# A nanobody meets a PqqD family protein

Our target is a PqqD family protein, or possibly one domain of it: MKIKKGFILKSVSDKFIVVPVGEEAVNFNGLMTLNKSGKLLFEALQQESTIESLTELVMEKYEIDQRTAKLDVESFVKKLKDKQIIE

Our starting binder is a nanobody of 125 residues: QVQLVESGGGSVQAGGSLRLSCAASGTTLIDYATGWFRQAPGKEREGVAALNDGGGTAYYADSVKGRFTVSLDNAKNTVYLQMNSLKPEDTALYYCAAAEFPVLLGLASDEFNYWGQGTQVTVSA

The predicted pose of the binder on its target:
Amino acid sequence: MKIKKGFILKSVSDKFIVVPVGEEAVNFNGLMTLNKSGKLLFEALQQESTIESLTELVMEKYEIDQRTAKLDVESFVKKLKDKQIIE
Amino acid sequence: QVQLVESGGGSVQAGGSLRLSCAASGTTLIDYATGWFRQAPGKEREGVAALNDGGGTAYYADSVKGRFTVSLDNAKNTVYLQMNSLKPEDTALYYCAAAEFPVLLGLASDEFNYWGQGTQVTVSA
């Protein structure tokens, strides 16, 4: 899974905003604000990724057990899938 | 549009208990990560507890583990912080915070996008 072309991440003050561009700008309503965790995962999803690879990335950065990290990564990915931002 | 209103603060003697409430409007908290932060005079704001969306994982600062419990009441759209065995060093202004996405990177302020006004907790020796 990977972020669709047409979505870019912008930093505005202390916020991280996903901005649709090109064809996605016509179809996507509103802005999506990410937290620090969301920024990390969104940037990783610029490349082909799996739940396992994203979970490993989180565990590399923070002292968190695999089960906990996997559940929260799955929740993040589901939110992006529901917004049709990943393929 | 997300608004968070804390309540339940007050004064208590050491060893006592308090329950803080954070009622939300403009969103449904079960779809959000929520957190509690505190700031004592002259100190930086520190994360106390967090609860990820869907009644998911709870996180606690080492200083409050075993004493504080975070929970969500979906019916009231309210998150709680139950504080037991309170100590004078727990004295602070307590803030509720929320984010649309899970907290994976610790109890850091920049994990949260929405903030309440705070409720004062004072623990006397």

Residues are numbered sequentially along each chain, with no antibody numbering scheme. Every structure and binding outcome here is a computer prediction, and none is a measurement.

Let's begin with the site, which is largely helical. The binder's CDR3 loop sets F101 against target M32, L34, F76 and K79, and L104 against target S37, L41, V58 and D72. Further along that loop, D110 and E111 meet a polar stretch of the target, N35 to S37. CDR2 hydrogen-bonds to target D72 and S75, while CDR1 reaches target K79.

We build each mutant on the running best and compare it with that design, beginning with the starting sequence.

## The surface around target F76 and the polar stretch

Our first mutant combines Y59I and F101L. When these enter the running best, predicted binding declines sharply. Binder Y59 normally rests on target I64 and hydrogen-bonds to D72, while binder F101 fills the patch around target F76.

The mutant cannot be placed reliably on the target, so its contacts are unknown. Losing aromatic surface and a hydroxyl is a plausible cost, but we cannot divide the blame between the mutations. We keep the starting design.

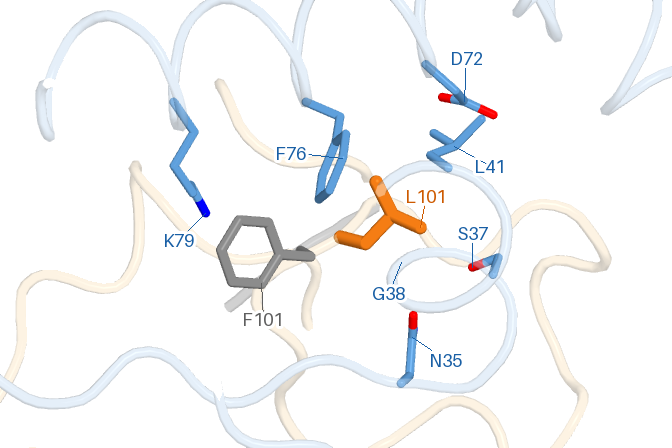
F101L near target N35, F76 and K79, with the old side chain in gray, the new one in orange and target residues in blue. Here and below, any dashes link polar atoms that lie close in one sampled model; the text follows the consensus of the predictions, so the two can differ.

Next come Y59M and F101P. The predicted consequence is greatly weakened binding, and again there is no trustworthy arrangement to inspect. Methionine lacks the hydroxyl that tyrosine offers target D72. Proline removes the aromatic ring at binder 101 and may also distort the backbone that hydrogen-bonds to target N35. Neither is kept.

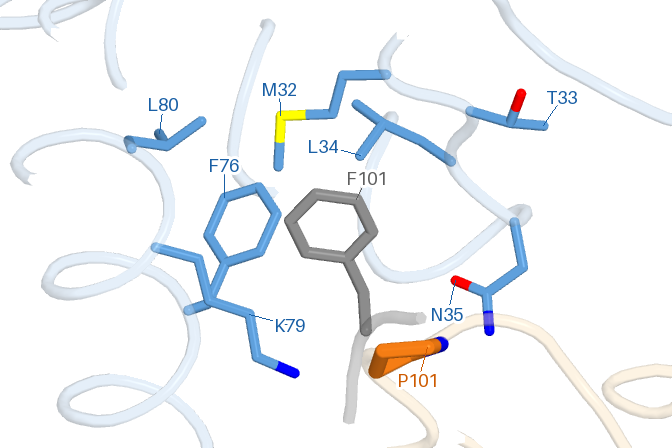
F101P beside target M32, L34, N35 and F76.

Now take D31L with L105K, and note that predicted binding goes down. Binder position 31 keeps its backbone hydrogen bond to target K79. At binder 105, leucine lies against target K36, S37, L40 and Y62, whereas lysine retains only the Y62 packing and brings a positive charge close to K36.

Hydrogen bonds from binder D110 to target K36 and from binder E111 to target N35 also disappear. Repulsion and lost packing at 105 seem the likelier cause, though the pair is never separated. We drop both.

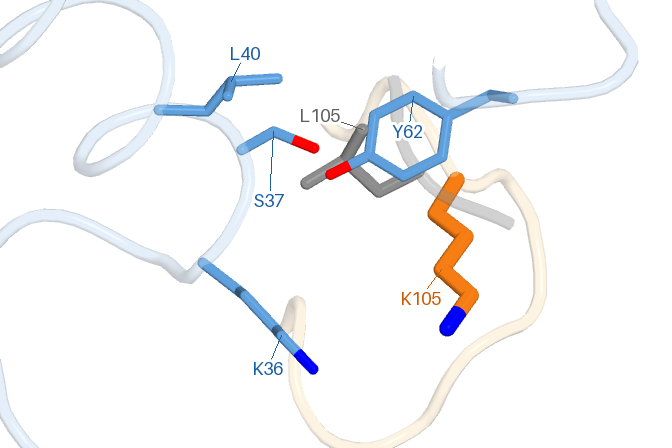
L105K with target K36, S37, L40 and Y62.

The sequence containing A99R, L104S and E111N is predicted to bind far more loosely. Binder A99 only grazes target N35, but binder L104 sits against hydrophobic target L41 and V58, and binder E111 hydrogen-bonds to target N35 and S37.

No dependable complex emerges. Serine may leave the hydrophobic pocket underfilled, and the shorter asparagine may miss its partners. The running best is unchanged.

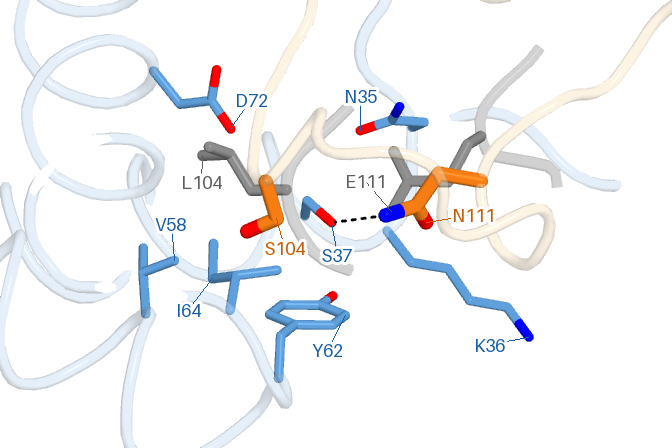
L104S and E111N with target N35, K36, S37 and V58.

For P102F, E111P and N113D together, the model returns severely impaired binding. In the running best, binder P102 nestles against target S75, F76 and K79, while binder N113 lightly brushes target T33 to N35.

The mutant's position is uncertain, so we can only reason from chemistry. Removing one proline and adding another could reshape CDR3, and proline cannot make the side-chain hydrogen bonds of binder E111. We set this mutant aside.

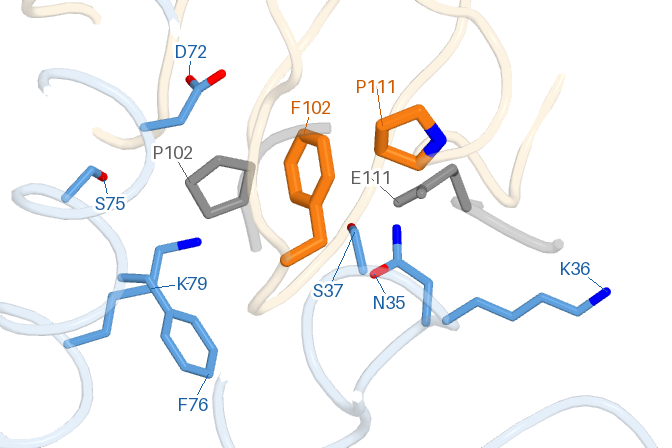
P102F and E111P with target N35, S37, S75, F76 and K79.

Once we consider F101Y, binding is expected to increase relative to the running best. Tyrosine keeps the phenylalanine's contacts with target M32, L34, F76 and K79, along with the backbone hydrogen bond to N35, and it also reaches target T33.

Because this mutation comes alone, we can credit it. The patch seems to suit an aromatic ring with a little more reach, although no new hydrogen bond appears for the hydroxyl. We carry F101Y forward.

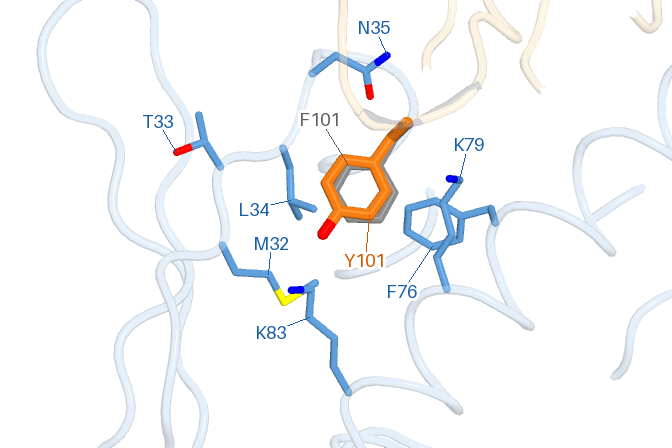
F101Y against target M32, T33, L34, F76 and K79.

## The pocket at target L41 and V58, and its surroundings

When L104M and L105G are introduced into the running best, predicted binding improves. Methionine preserves the leucine's packing against target S37, L41, V58 and D72 and adds Y62. Glycine gives up the packing of binder L105 and merely skims target Y62.

Both positions lose their backbone hydrogen bonds to target S37. Binder Y59 also leaves target I64, and binder E111 loses a hydrogen bond to target N35, so the contacts alone hardly explain the gain. Perhaps glycine lets the flexible methionine settle more comfortably. The pair joins the running best.

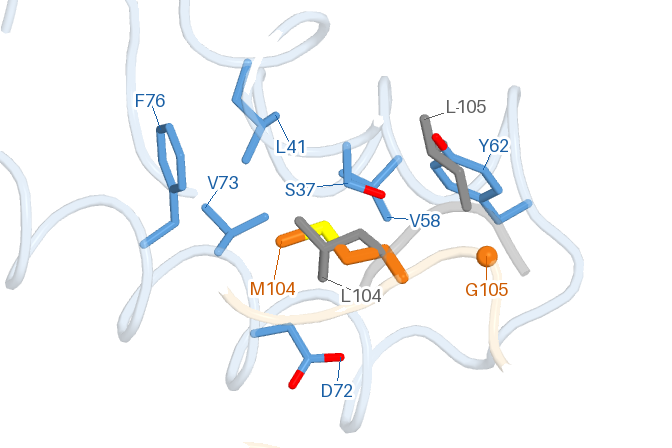
L104M and L105G with target S37, L41, V58 and Y62.

Our next mutation is A108N, and its computed consequence is essentially preserved binding. Neither alanine nor asparagine makes a lasting contact with the target from this CDR3 position, which probably explains the indifference. We stay with alanine.

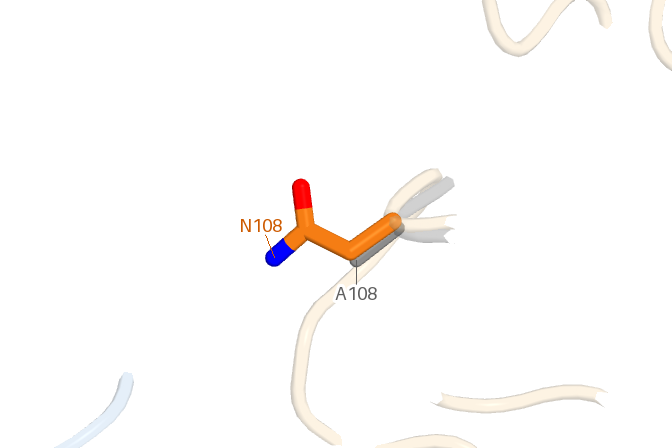
A108N on the binder, with no target residue near enough to draw.

Pair G56R with A108N, and predicted binding stays about where it is. Binder 108 remains out of contact. In CDR2, arginine reaches target L71 where glycine has no steady partner, and neighboring binder T57 gains packing on target L71 and D72 and a hydrogen bond to D72.

Meanwhile, binder D53 loses its salt bridge to target K79, and binder P102 loses contact with target D72. Gains and losses may cancel, and this mutant is not adopted.

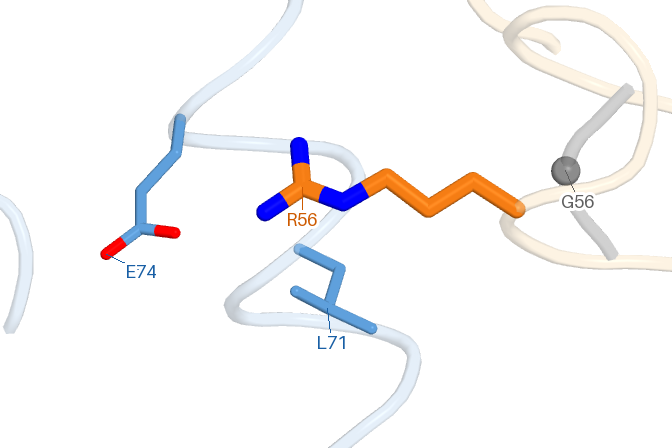
G56R near target L71 and E74.

The sequence containing M104F is modelled as binding much more loosely. Yet phenylalanine touches everything methionine does, adds target I64 and V73, and restores a backbone hydrogen bond to target S37.

Elsewhere, binder E111 regains its bond to target N35, but the backbone bond between binder D110 and target K36 goes. The rigid ring may crowd the pocket and shift the loop, though the contacts do not establish that. Touching more residues need not mean fitting better, and methionine stays.

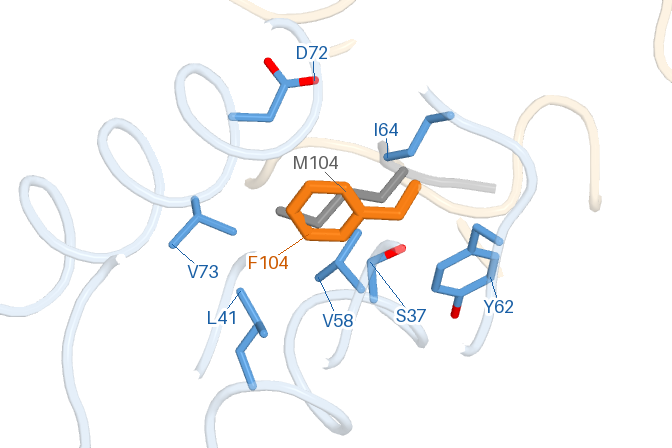
M104F among target L41, V58, Y62, I64 and V73.

Next door, for G105W, the model reports strongly impaired binding. Tryptophan leans on target Y62, which glycine scarcely reaches, so the contacts offer no explanation. Bulk at this position, or the loss of glycine's backbone freedom, may be costly beside binder M104. We retain glycine.

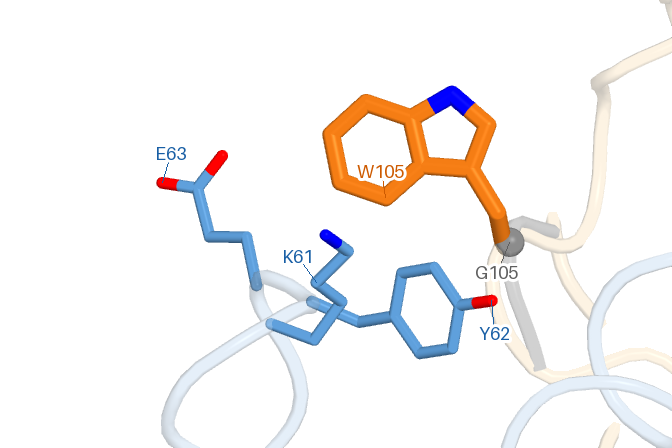
G105W beside target K61, Y62 and E63.

## Along the target helix bearing L71, D72 and K79

Once N52R, D53Q and Y101L are combined, binding is expected to fall far below the running best. At binder 52, arginine trades a hydrogen bond to target D72 for a salt bridge and touches target T68. At binder 53, glutamine loses the aspartate's hydrogen bond to target S75 and salt bridge to K79.

Leucine at binder 101 still meets target L34, F76 and K79 but lets go of M32, T33 and N35. Binder D31 and E100 lose their bonds to target K79, and E100 its salt bridge to target K83. One new salt bridge apparently cannot cover such broad losses, and we discard the set.

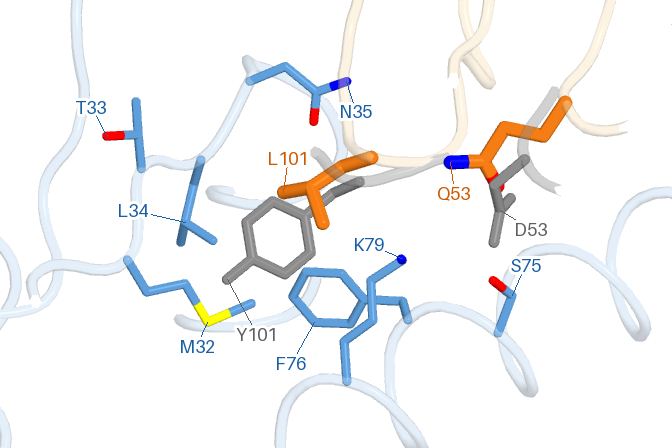
Y101L and D53Q with target M32, L34, S75, F76 and K79.

When we introduce V103I, M104G and N113D, predicted binding declines steeply. In the running best, binder V103 is only marginally in contact, M104 occupies the pocket, and N113 touches target T33 and hydrogen-bonds to the backbone of target L34.

The model finds no convincing placement for this mutant. Emptying the pocket is a reasonable suspect, but N113D also appears in an earlier mutant that fares badly and may contribute. None is carried forward.

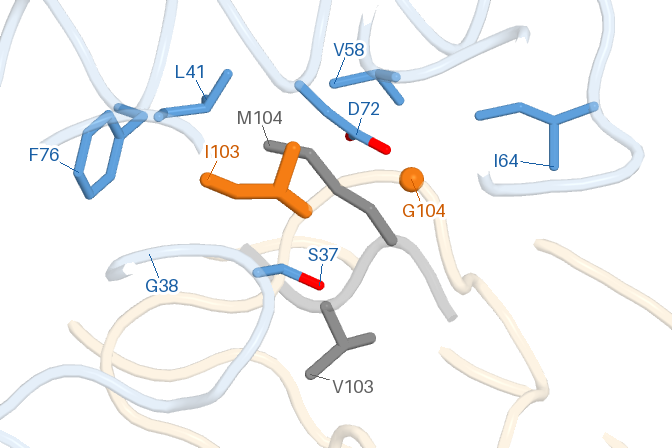
M104G and V103I with target S37, L41, V58, D72 and F76.

Now we combine G56R, A58T and S109E. The predicted consequence is strengthened binding. As before, binder R56 gains contact with target L71, binder T57 engages target L71 and D72, and binder D53 loses its salt bridge to target K79.

Binder positions 58 and 109 have no steady target contact before or after. Since G56R gives no clear gain alongside A108N, we cannot simply credit the arginine. Its new companions may act indirectly, through loop shape or overall charge. All three enter the running best.

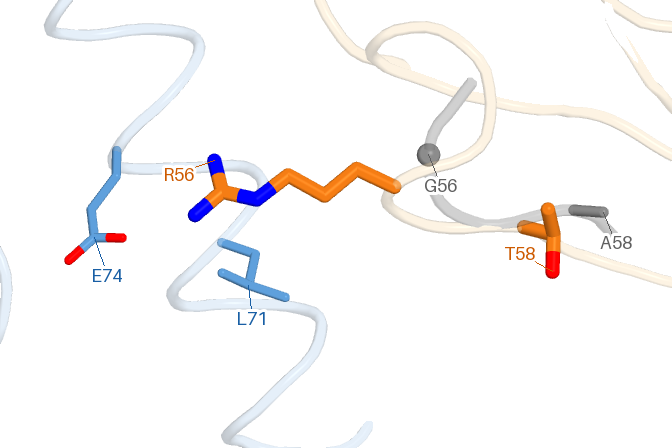
G56R and A58T near target L71 and E74.

## Around target T33 to K36

With R56T, M104L and N113L, note that predicted binding goes down a long way. Threonine nearly loses the arginine's contact with target L71. Binder M104 by now also reaches target V73 and F76, and leucine misses both.

At binder 113, leucine turns a glancing contact into packing against target K15, T33 and N35, but binder D110 loses its backbone bond to target K36. Any of these changes could matter, so we have no clean comparison of leucine with methionine. The running best stands.

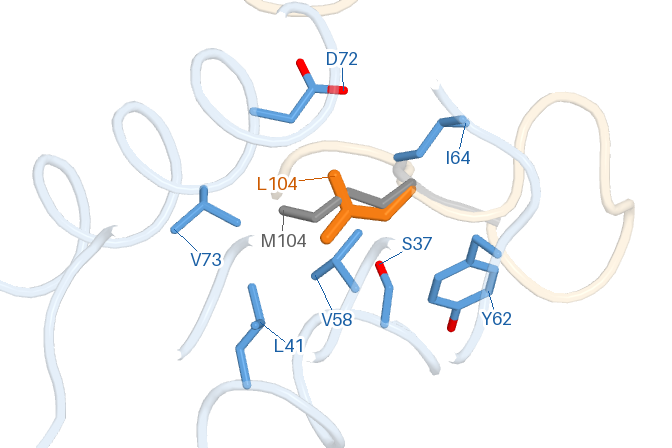
M104L among target S37, L41, V58, Y62 and V73.

The sequence containing D110W is predicted to bind more loosely. Aspartate holds target K36 through packing, a salt bridge and a hydrogen bond between the backbones. Tryptophan keeps only the packing, which suggests that a large neutral ring is a poor substitute for a carboxylate beside this lysine. We keep aspartate.

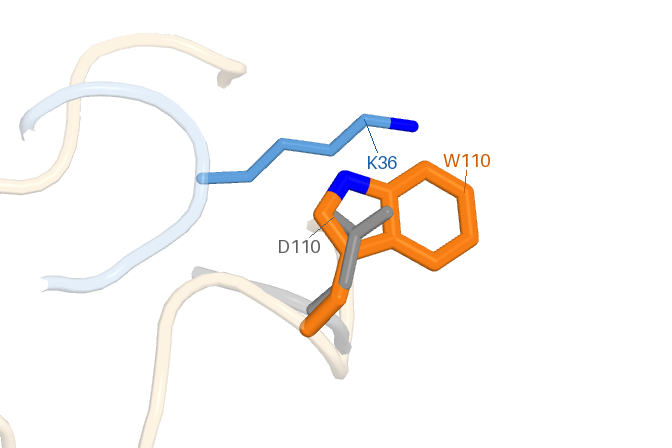
D110W beside target K36.

## The interface as a whole

Our overall best design carries G56R, A58T, F101Y, L104M, L105G and S109E. It is predicted to bind far better than the start, with a confidently modelled interface.

Here is its sequence: QVQLVESGGGSVQAGGSLRLSCAASGTTLIDYATGWFRQAPGKEREGVAALNDGGRTTYYADSVKGRFTVSLDNAKNTVYLQMNSLKPEDTALYYCAAAEYPVMGGLAEDEFNYWGQGTQVTVSA

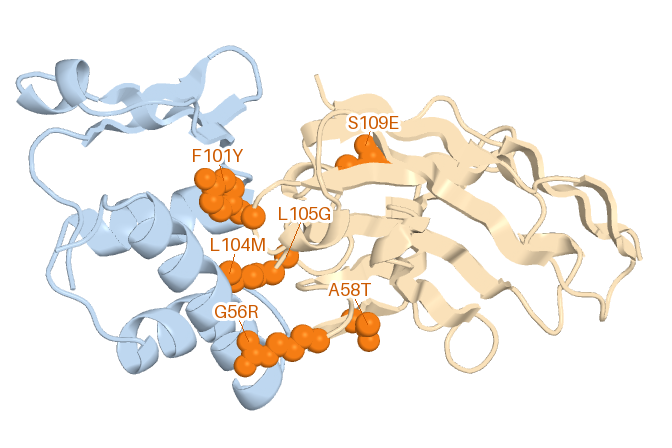
The whole final complex, with the target in pale blue, the binder in pale orange and side chains that differ from the start as orange spheres.

So what does this target want? The predictions favor an aromatic residue at binder 101, with tyrosine the best of those tried, spanning target M32 to L34, F76 and K79. In the pocket at target L41 and V58, they favor flexible, hydrophobic methionine at binder 104, paired with glycine at 105.

Around that core, they favor aspartate at binder 110, facing target K36. The best design also retains binder P102 and E111 at target N35 and S37, binder E100 at target K79 and K83, and binder N52, T57 and Y59 as hydrogen-bond partners for target D72, although none of these is tested alone. Binder R56, T58 and E109 are supported only as a group.

The predictions argue against phenylalanine at binder 104 and tryptophan at 105 or 110. More tentatively, because the mutations come in combinations, they discourage a tiny residue at 104, a nonaromatic one at 59 or 101, and a positive charge next to target K36.